The target is the RGS domain of chicken (Gallus gallus) Regulator of G-protein signaling 4: SLENLIHHDRGLAAFRAFLKSEYSEENIEFWVSCEDYKKTKSPAKLSTKARKIYDEFISVQATKEVNLDSCTREKTSHNMLEPTLSCFDEAQRKIFTLMEKDSYRRFLKSPYLDLVS

The starting binder is an antibody Fv: VH: EVQLVESGGGLVQPGGSLRLSCAASGFTFSKYFMSWVRQAPGKGPEWVANINKSGSSTHYVDSVKGRFTISRDNAKNSLYLQMNSLRAEDTAVYYCARLNEEFFVMAYWGQGTLVTVSS VL: DIQMTQSPSSLSASVGDRVTVTCRASEFVGRSLNWYQQKPGKAPKVLIYAANRLQSGVPSRFSGSGSGTDFTLTISSLQPEDFATYYCQQLREYPFTFGQGTKLEIK

The predicted pose of the binder on its target:
Amino acid sequence: SLENLIHHDRGLAAFRAFLKSEYSEENIEFWVSCEDYKKTKSPAKLSTKARKIYDEFISVQATKEVNLDSCTREKTSHNMLEPTLSCFDEAQRKIFTLMEKDSYRRFLKSPYLDLVS
Amino acid sequence: EVQLVESGGGLVQPGGSLRLSCAASGFTFSKYFMSWVRQAPGKGPEWVANINKSGSSTHYVDSVKGRFTISRDNAKNSLYLQMNSLRAEDTAVYYCARLNEEFFVMAYWGQGTLVTVSS
Amino acid sequence: DIQMTQSPSSLSASVGDRVTVTCRASEFVGRSLNWYQQKPGKAPKVLIYAANRLQSGVPSRFSGSGSGTDFTLTISSLQPEDFATYYCQQLREYPFTFGQGTKLEIK
């Protein structure tokens, strides 16, 4: 499964390389950034880290904008008023589903799958 | 410095067998995927088979499945193609090629070895 | 299988001309697209990989563009050594299919 793949170092590296070959590496970079964000131990750092992720991946002016529907984008924007550890959870889940339904299926037919074995 | 040298081509009758070899030097052979690509006279190249670093995964073009076997011996820096039940349409120059890890670029090719399948 | 269609099948051009060759994939291939040059009696030589990256040692007059399904190889000013056959190849999925080729001839 995609979940099993990206929780192993070799699997994540292979999938990231595949997404780079499709100009869609922002999706996995966003996902990984959200995982790291959820490991934040200092509440004082949440707002700064959340703003950085938002500006890089979510803002309409983001350099690595991920493809989110307007409803999810609005909810994530609202969460930025008081960021919590869960403020990106819905966006992260939506991007995971996007990769699972599209990029992952092509990855399984690609030579990049053979890097894992 | 990277060198790939194919051998083992020749004239064979339909239904016959040949084993092609590719001797690699100038790089760490075990760190690269390898391919066989063939080119029939007057035609474009056709990818034939692929093998990953360890040899644990192989892929073939449909027209050769069940007849050809790609293999490698990393201790001998050698790639092989066992070709059985040969047909006239298998007549081609056979190249081995090294695939770079990033983007799987076939940046290095041998000079090729000619296989002719004719009565 | 992903079919690769090149256009034109052949063309004639003069030294100094700007030449464009196209390649269309039947399915999305992202940037997993290479361009090769082949001269008679020689193995193919990669010119462009990942759709738009110039292979080391290849003259800068060669360039590639496109992504997804539509790709272009451009030679900005033809040189005598550029008369050859050119092939595209997708590497997104097995089998790694080539286009049928474009033969570039001196006018």

Binder residues carry the prefix H: (heavy chain) or L: (light chain), target residues carry none, and numbering runs sequentially along each chain. Nothing here is measured; all structures and effects on binding are model predictions.

The site has two mostly helical parts. Lys20 to Tyr23 face CDR-H3 and CDR-L1, while the stretch from Arg106 to Ser117 mainly faces CDR-L3 and the heavy-chain loops. The latter includes a hydrophobic patch of Pro111, Tyr112 and Leu115 beside the acidic Asp114. Each variant is built on and compared with the current lead, initially the starting Fv.

For the variant combining H:Asn52→Met and H:Glu101→Tyr, the predicted verdict is strongly detrimental. In the lead, H:Asn52 in CDR-H2 grazes Asp114 and Ser117, and H:Glu101 in CDR-H3 grazes Leu115. The variant cannot be placed reliably on the target, so its contacts offer no explanation and neither change can be singled out.

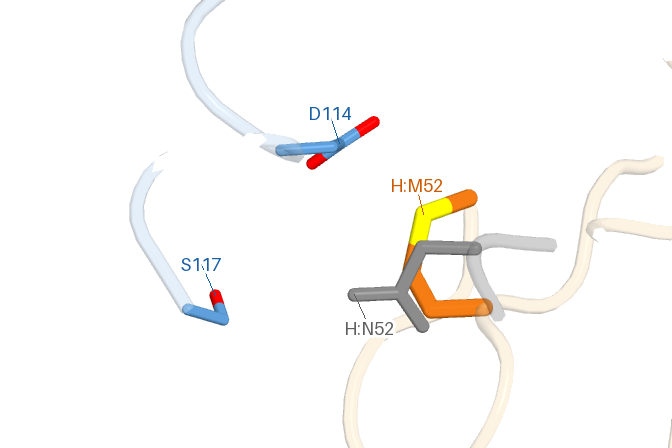
H:Asn52→Met, with the old side chain in gray, the new one in orange, and target residues Asp114 and Ser117 in blue. These views use one predicted model apiece and draw its polar contacts as dashes; the text follows the consensus of the predictions, so the two can differ.

The H:Phe103→Tyr substitution is predicted to reduce affinity for the target. This CDR-H3 phenylalanine rests against Lys20 and Ser21, whereas tyrosine only brushes Lys20 and Tyr112, and the neighboring H:Glu102 loses its salt bridge to Lys20. The added hydroxyl probably fits poorly and displaces the ring.

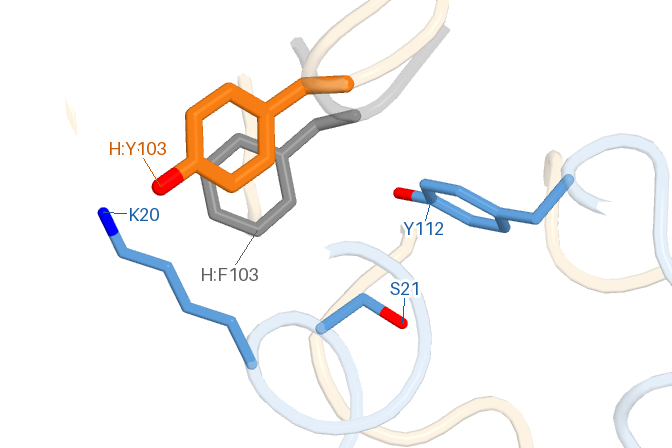
H:Phe103→Tyr with target residues Lys20, Ser21 and Tyr112.

Per the model, binding after H:Ser57→Ala and L:Arg31→Lys moves downward relative to the current lead. Alanine in CDR-H2 still touches Asp114 but lacks the hydroxyl that hydrogen-bonds to it. In CDR-L1, L:Arg31 lies against Lys20, Ser21 and Tyr23, hydrogen-bonds to the Lys20 backbone, and shares a main-chain hydrogen bond with Ser21. Lysine keeps only the Tyr23 contact. Either change could account for the decline.

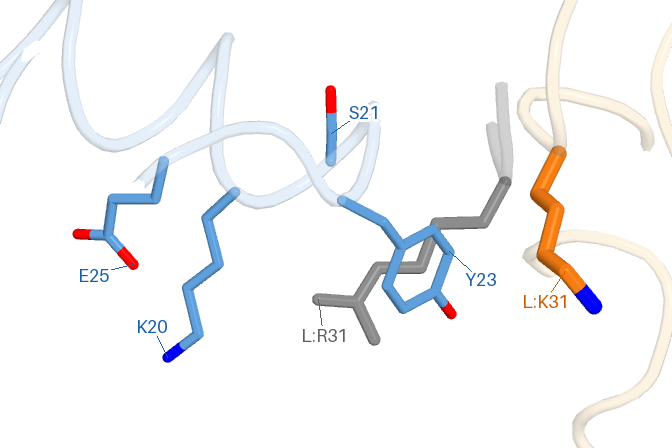
L:Arg31→Lys with target residues Lys20, Ser21, Tyr23 and Glu25.

The variant with H:Phe104→His and L:Glu93→Trp is computed to be highly detrimental. In the lead, H:Phe104 in CDR-H3 covers Pro111, Tyr112 and Leu115, and L:Glu93 in CDR-L3 leans on Lys109. A polar ring on the hydrophobic patch and a bulky indole beside Lys109 are both plausible liabilities, but there is no dependable bound structure to distinguish them.

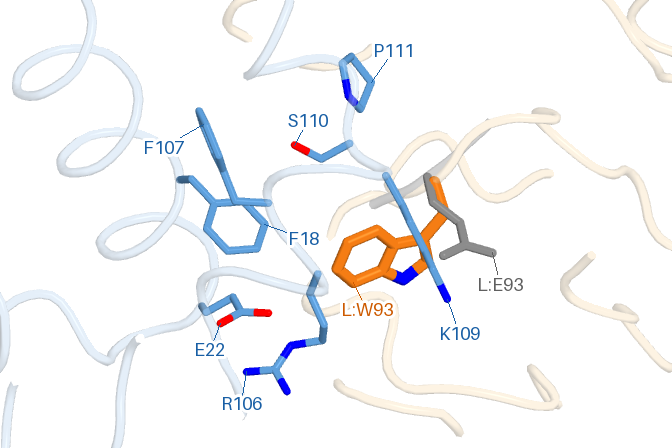
L:Glu93→Trp with target residues including Arg106, Lys109, Ser110 and Pro111.

The L:Arg31→Gly substitution lowers the expected affinity. Glycine preserves the main-chain bond with Ser21 but gives up arginine's packing and its bond to the Lys20 backbone. New hydrogen bonds from L:Ala50 and L:Asn52 to Tyr23, and from H:Glu102 to Tyr112, apparently do not compensate for the missing side chain.

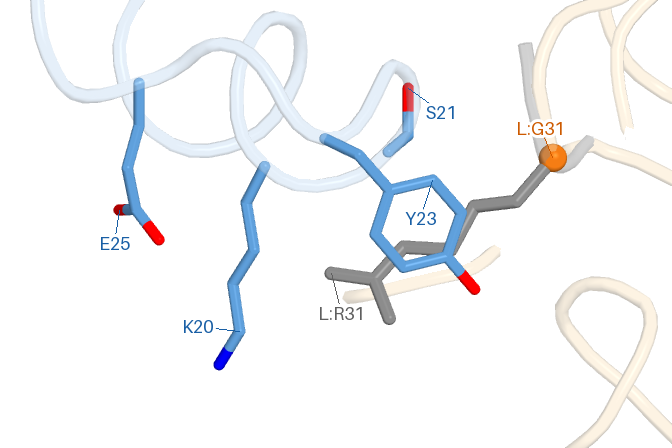
L:Arg31→Gly with target residues Lys20, Ser21, Tyr23 and Glu25.

After H:Phe33→Arg and L:Phe28→Arg, modelled binding falls far below that of the current lead. H:Phe33 in CDR-H1 sits on Asp114 and Leu115, while its replacement scarcely reaches Leu115. L:Phe28 in CDR-L1 lies across Glu22 and Arg106; arginine there forms a salt bridge with Asp102 but brings positive charge close to Arg106. Lost aromatic packing at either position, and this repulsion, may all contribute.

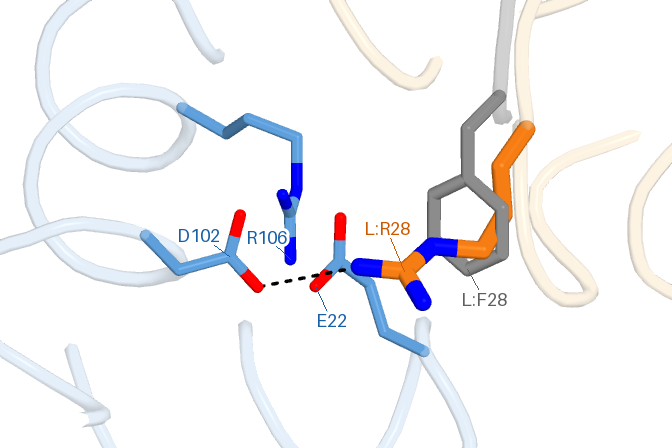
L:Phe28→Arg with target residues Glu22, Asp102 and Arg106.

The prediction for the L:Tyr94→His variant is unfavorable. Both rings contact Pro111 from CDR-L3, but only tyrosine hydrogen-bonds to Asp114. Histidine is probably too short to serve both partners, which suggests that the bond to the carboxylate matters.

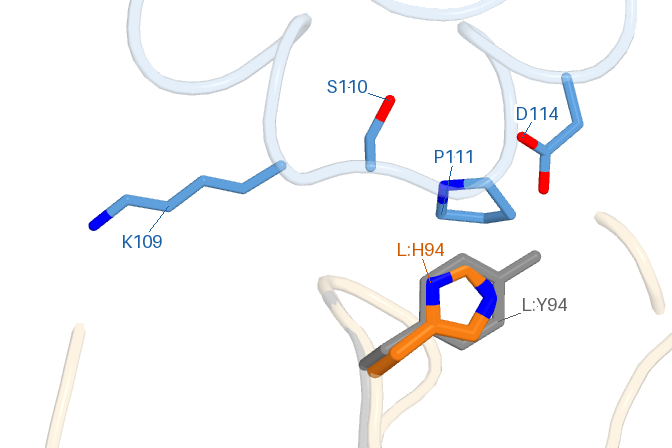
L:Tyr94→His with target residues Lys109, Ser110, Pro111 and Asp114.

The L:Arg31→Gln substitution greatly reduces predicted affinity. Glutamine retains the Tyr23 contact but loses the packing and hydrogen bonds at Lys20 and Ser21. Lysine, glycine and glutamine all forfeit the bond to the Lys20 backbone, pointing to a need for arginine's reach and guanidinium group. The contacts do not fully explain why glutamine fares worst.

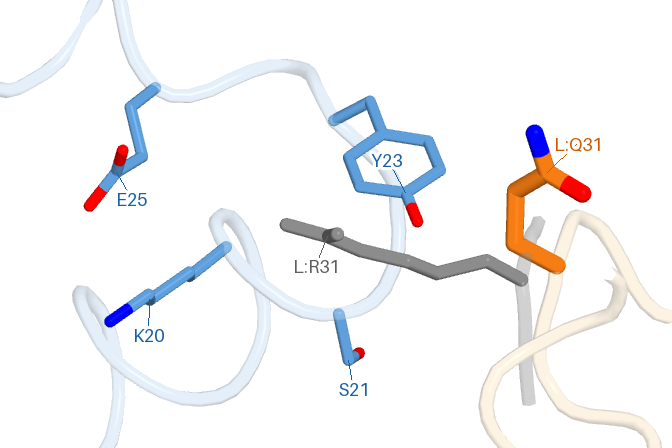
L:Arg31→Gln with target residues Lys20, Ser21, Tyr23 and Glu25.

According to the model, L:Phe28→Val with L:Arg92→Phe shifts binding sharply downward. Valine makes no stable contact where the larger ring spans Glu22 and Arg106, while L:Phe92 in CDR-L3 touches Arg106, as the arginine does. L:Arg31 also disengages from Ser21, and H:Phe103 from Lys20. The missing ring at L:28 is a plausible cause, although the pairing leaves this open.

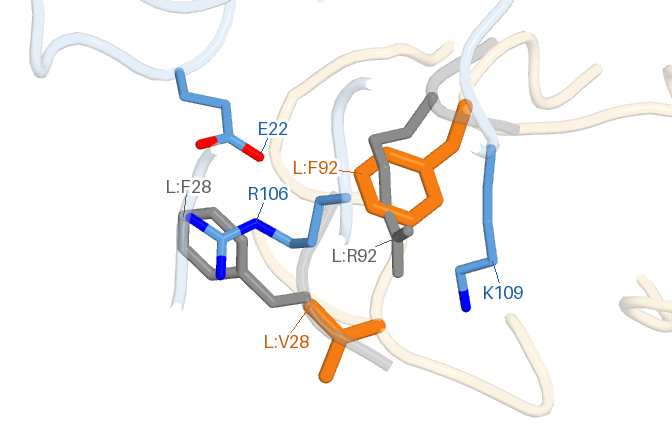
L:Arg92→Phe and L:Phe28→Val with target residues Glu22, Arg106 and Lys109.

For the variant carrying L:Ala50→Ile and L:Arg92→Tyr, the computed verdict is detrimental. Isoleucine in CDR-L2 loses alanine's marginal contact with Tyr23. L:Tyr92 settles against Phe18 and Glu22 and hydrogen-bonds to Glu22 and Arg106, while H:Phe103 leaves Ser21. A richer set of contacts at one position thus need not improve the whole design, and the cost cannot be assigned to either change alone.

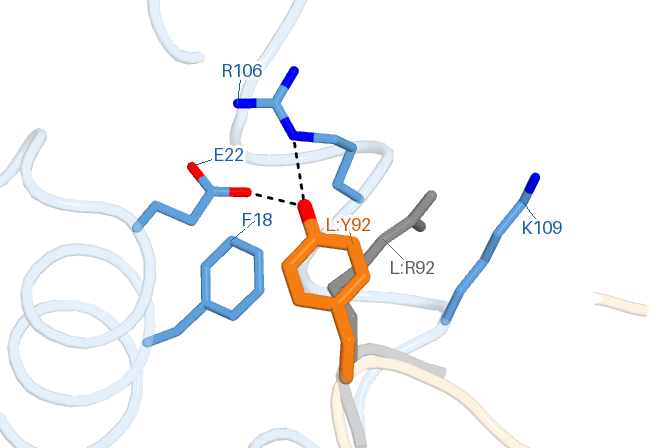
L:Arg92→Tyr with target residues Phe18, Glu22, Arg106 and Lys109.

The L:Arg92→Ser substitution is predicted to enhance affinity for the target. Serine gives up the Arg106 contact and only skims Lys109, Ser110 and Pro111, but nearby L:Tyr94 gains a main-chain hydrogen bond with Lys109 and packing against Ser110. Removing a long cationic side chain from beside Arg106 probably lets CDR-L3 sit closer to the target. This variant becomes the current lead.

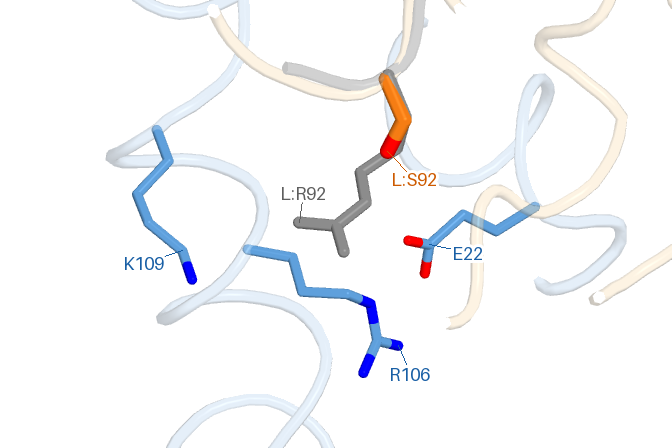
L:Arg92→Ser with target residues Glu22, Arg106 and Lys109.

With L:Ser32→Asn and L:Phe96→Trp, modelled binding drops relative to the new lead. In CDR-L1, asparagine turns a faint contact with Ser21 into a hydrogen bond. In CDR-L3, tryptophan meets Pro111 as phenylalanine does, but H:Asn52 loses a hydrogen bond to the Asp114 backbone that is present in the lead. The larger ring may disturb the fit, although its effect is not isolated.

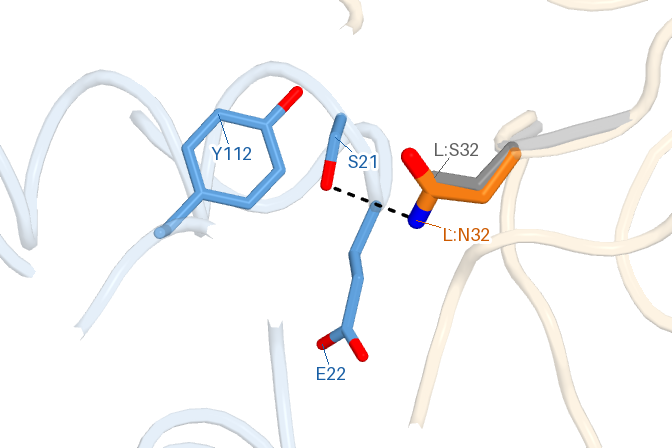
L:Ser32→Asn with target residues Ser21, Glu22 and Tyr112.

The variant pairing L:Ser32→Asn with L:Glu93→Ser is computed to be beneficial. L:Asn32 again hydrogen-bonds to Ser21. L:Ser93 stays against Lys109, without the salt bridge that glutamate forms in the lead. Elsewhere, H:Phe33 reaches Pro111, and H:Glu102 adds packing against Lys20 and a backbone hydrogen bond to Tyr112, so better overall seating may outweigh the lost charge pair. Since the preceding variant shares L:Asn32, the accompanying change evidently matters, but the asparagine's own contribution is unknown. Both changes join L:Ser92 in the current lead.

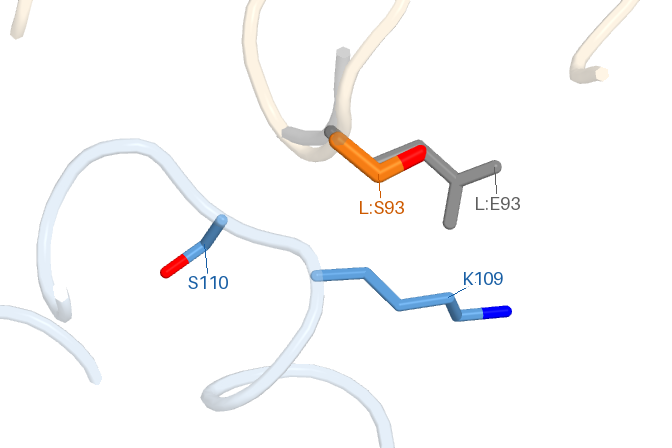
L:Glu93→Ser with target residues Lys109 and Ser110.

Together, the H:Phe104→Tyr and L:Ser92→Asp substitutions severely reduce expected affinity. Tyrosine keeps Pro111 and Tyr112 and hydrogen-bonds to the Pro111 backbone, but no longer covers Leu115. Aspartate replaces a lightly engaged serine with a negative charge near Glu22. H:Phe33 leaves Pro111, and H:Asn52 loses its bonds to Asp114 and Ser117, though H:Ser57 and L:Arg31 gain bonds to Asp114 and Tyr23, respectively. Repulsion, added polarity on the hydrophobic patch, or both may be responsible, and neither change is kept.

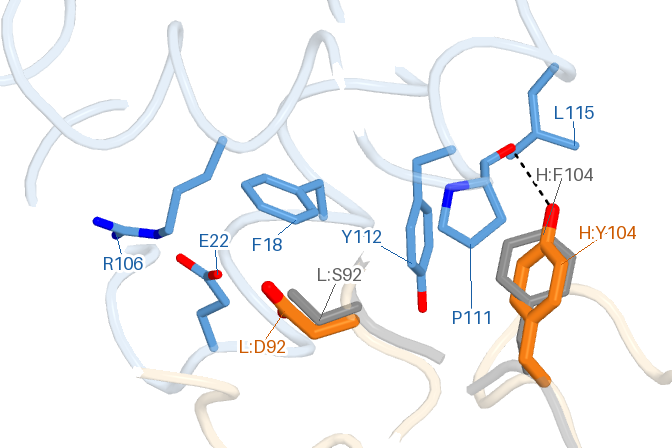
H:Phe104→Tyr and L:Ser92→Asp with target residues including Glu22, Pro111, Tyr112 and Leu115.

The best design overall carries L:Ser32→Asn, L:Arg92→Ser and L:Glu93→Ser. Its interface is modelled with confidence, and its predicted binding is far better than that of the starting Fv.

Its sequence is: VH: EVQLVESGGGLVQPGGSLRLSCAASGFTFSKYFMSWVRQAPGKGPEWVANINKSGSSTHYVDSVKGRFTISRDNAKNSLYLQMNSLRAEDTAVYYCARLNEEFFVMAYWGQGTLVTVSS VL: DIQMTQSPSSLSASVGDRVTVTCRASEFVGRNLNWYQQKPGKAPKVLIYAANRLQSGVPSRFSGSGSGTDFTLTISSLQPEDFATYYCQQLSSYPFTFGQGTKLEIK

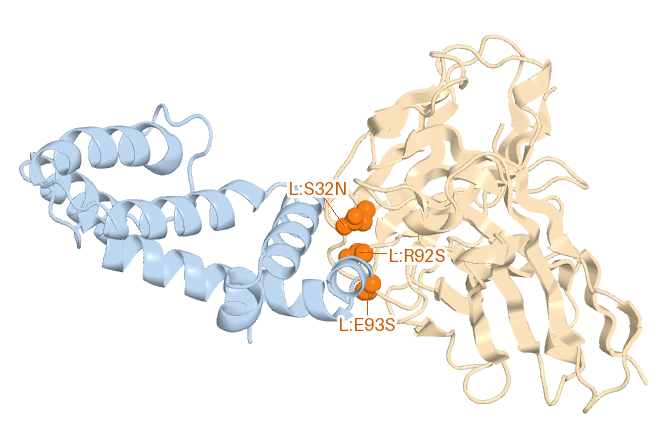
The whole final complex, with the target in pale blue, the binder in pale orange, and side chains that differ from the start as orange spheres.

The predictions favor a binder that lays aromatic rings over the Pro111 to Leu115 surface, through H:Phe33, H:Phe104 and L:Phe96, with L:Tyr94 spanning Pro111 and Asp114. Polar H:Asn52, H:Ser57 and H:His59 supply hydrogen bonds around Asp114 and Ser117. At Lys20 to Tyr23, single changes support arginine at L:31 and phenylalanine at H:103, accompanied in the best design by the H:Glu102 salt bridge, the L:Asn32 hydrogen bond and the L:Phe28 ring. A small, uncharged side chain is favored at L:92 and, on paired evidence only, at L:93.

The predictions argue against replacing L:Arg31, even with lysine, shortening L:Tyr94, or adding a hydroxyl to H:Phe103. More tentatively, because these changes come in pairs, they disfavor polar rings at H:104, loss of the rings at H:33 and L:28, tryptophan at L:96, and aromatic or acidic residues at L:92.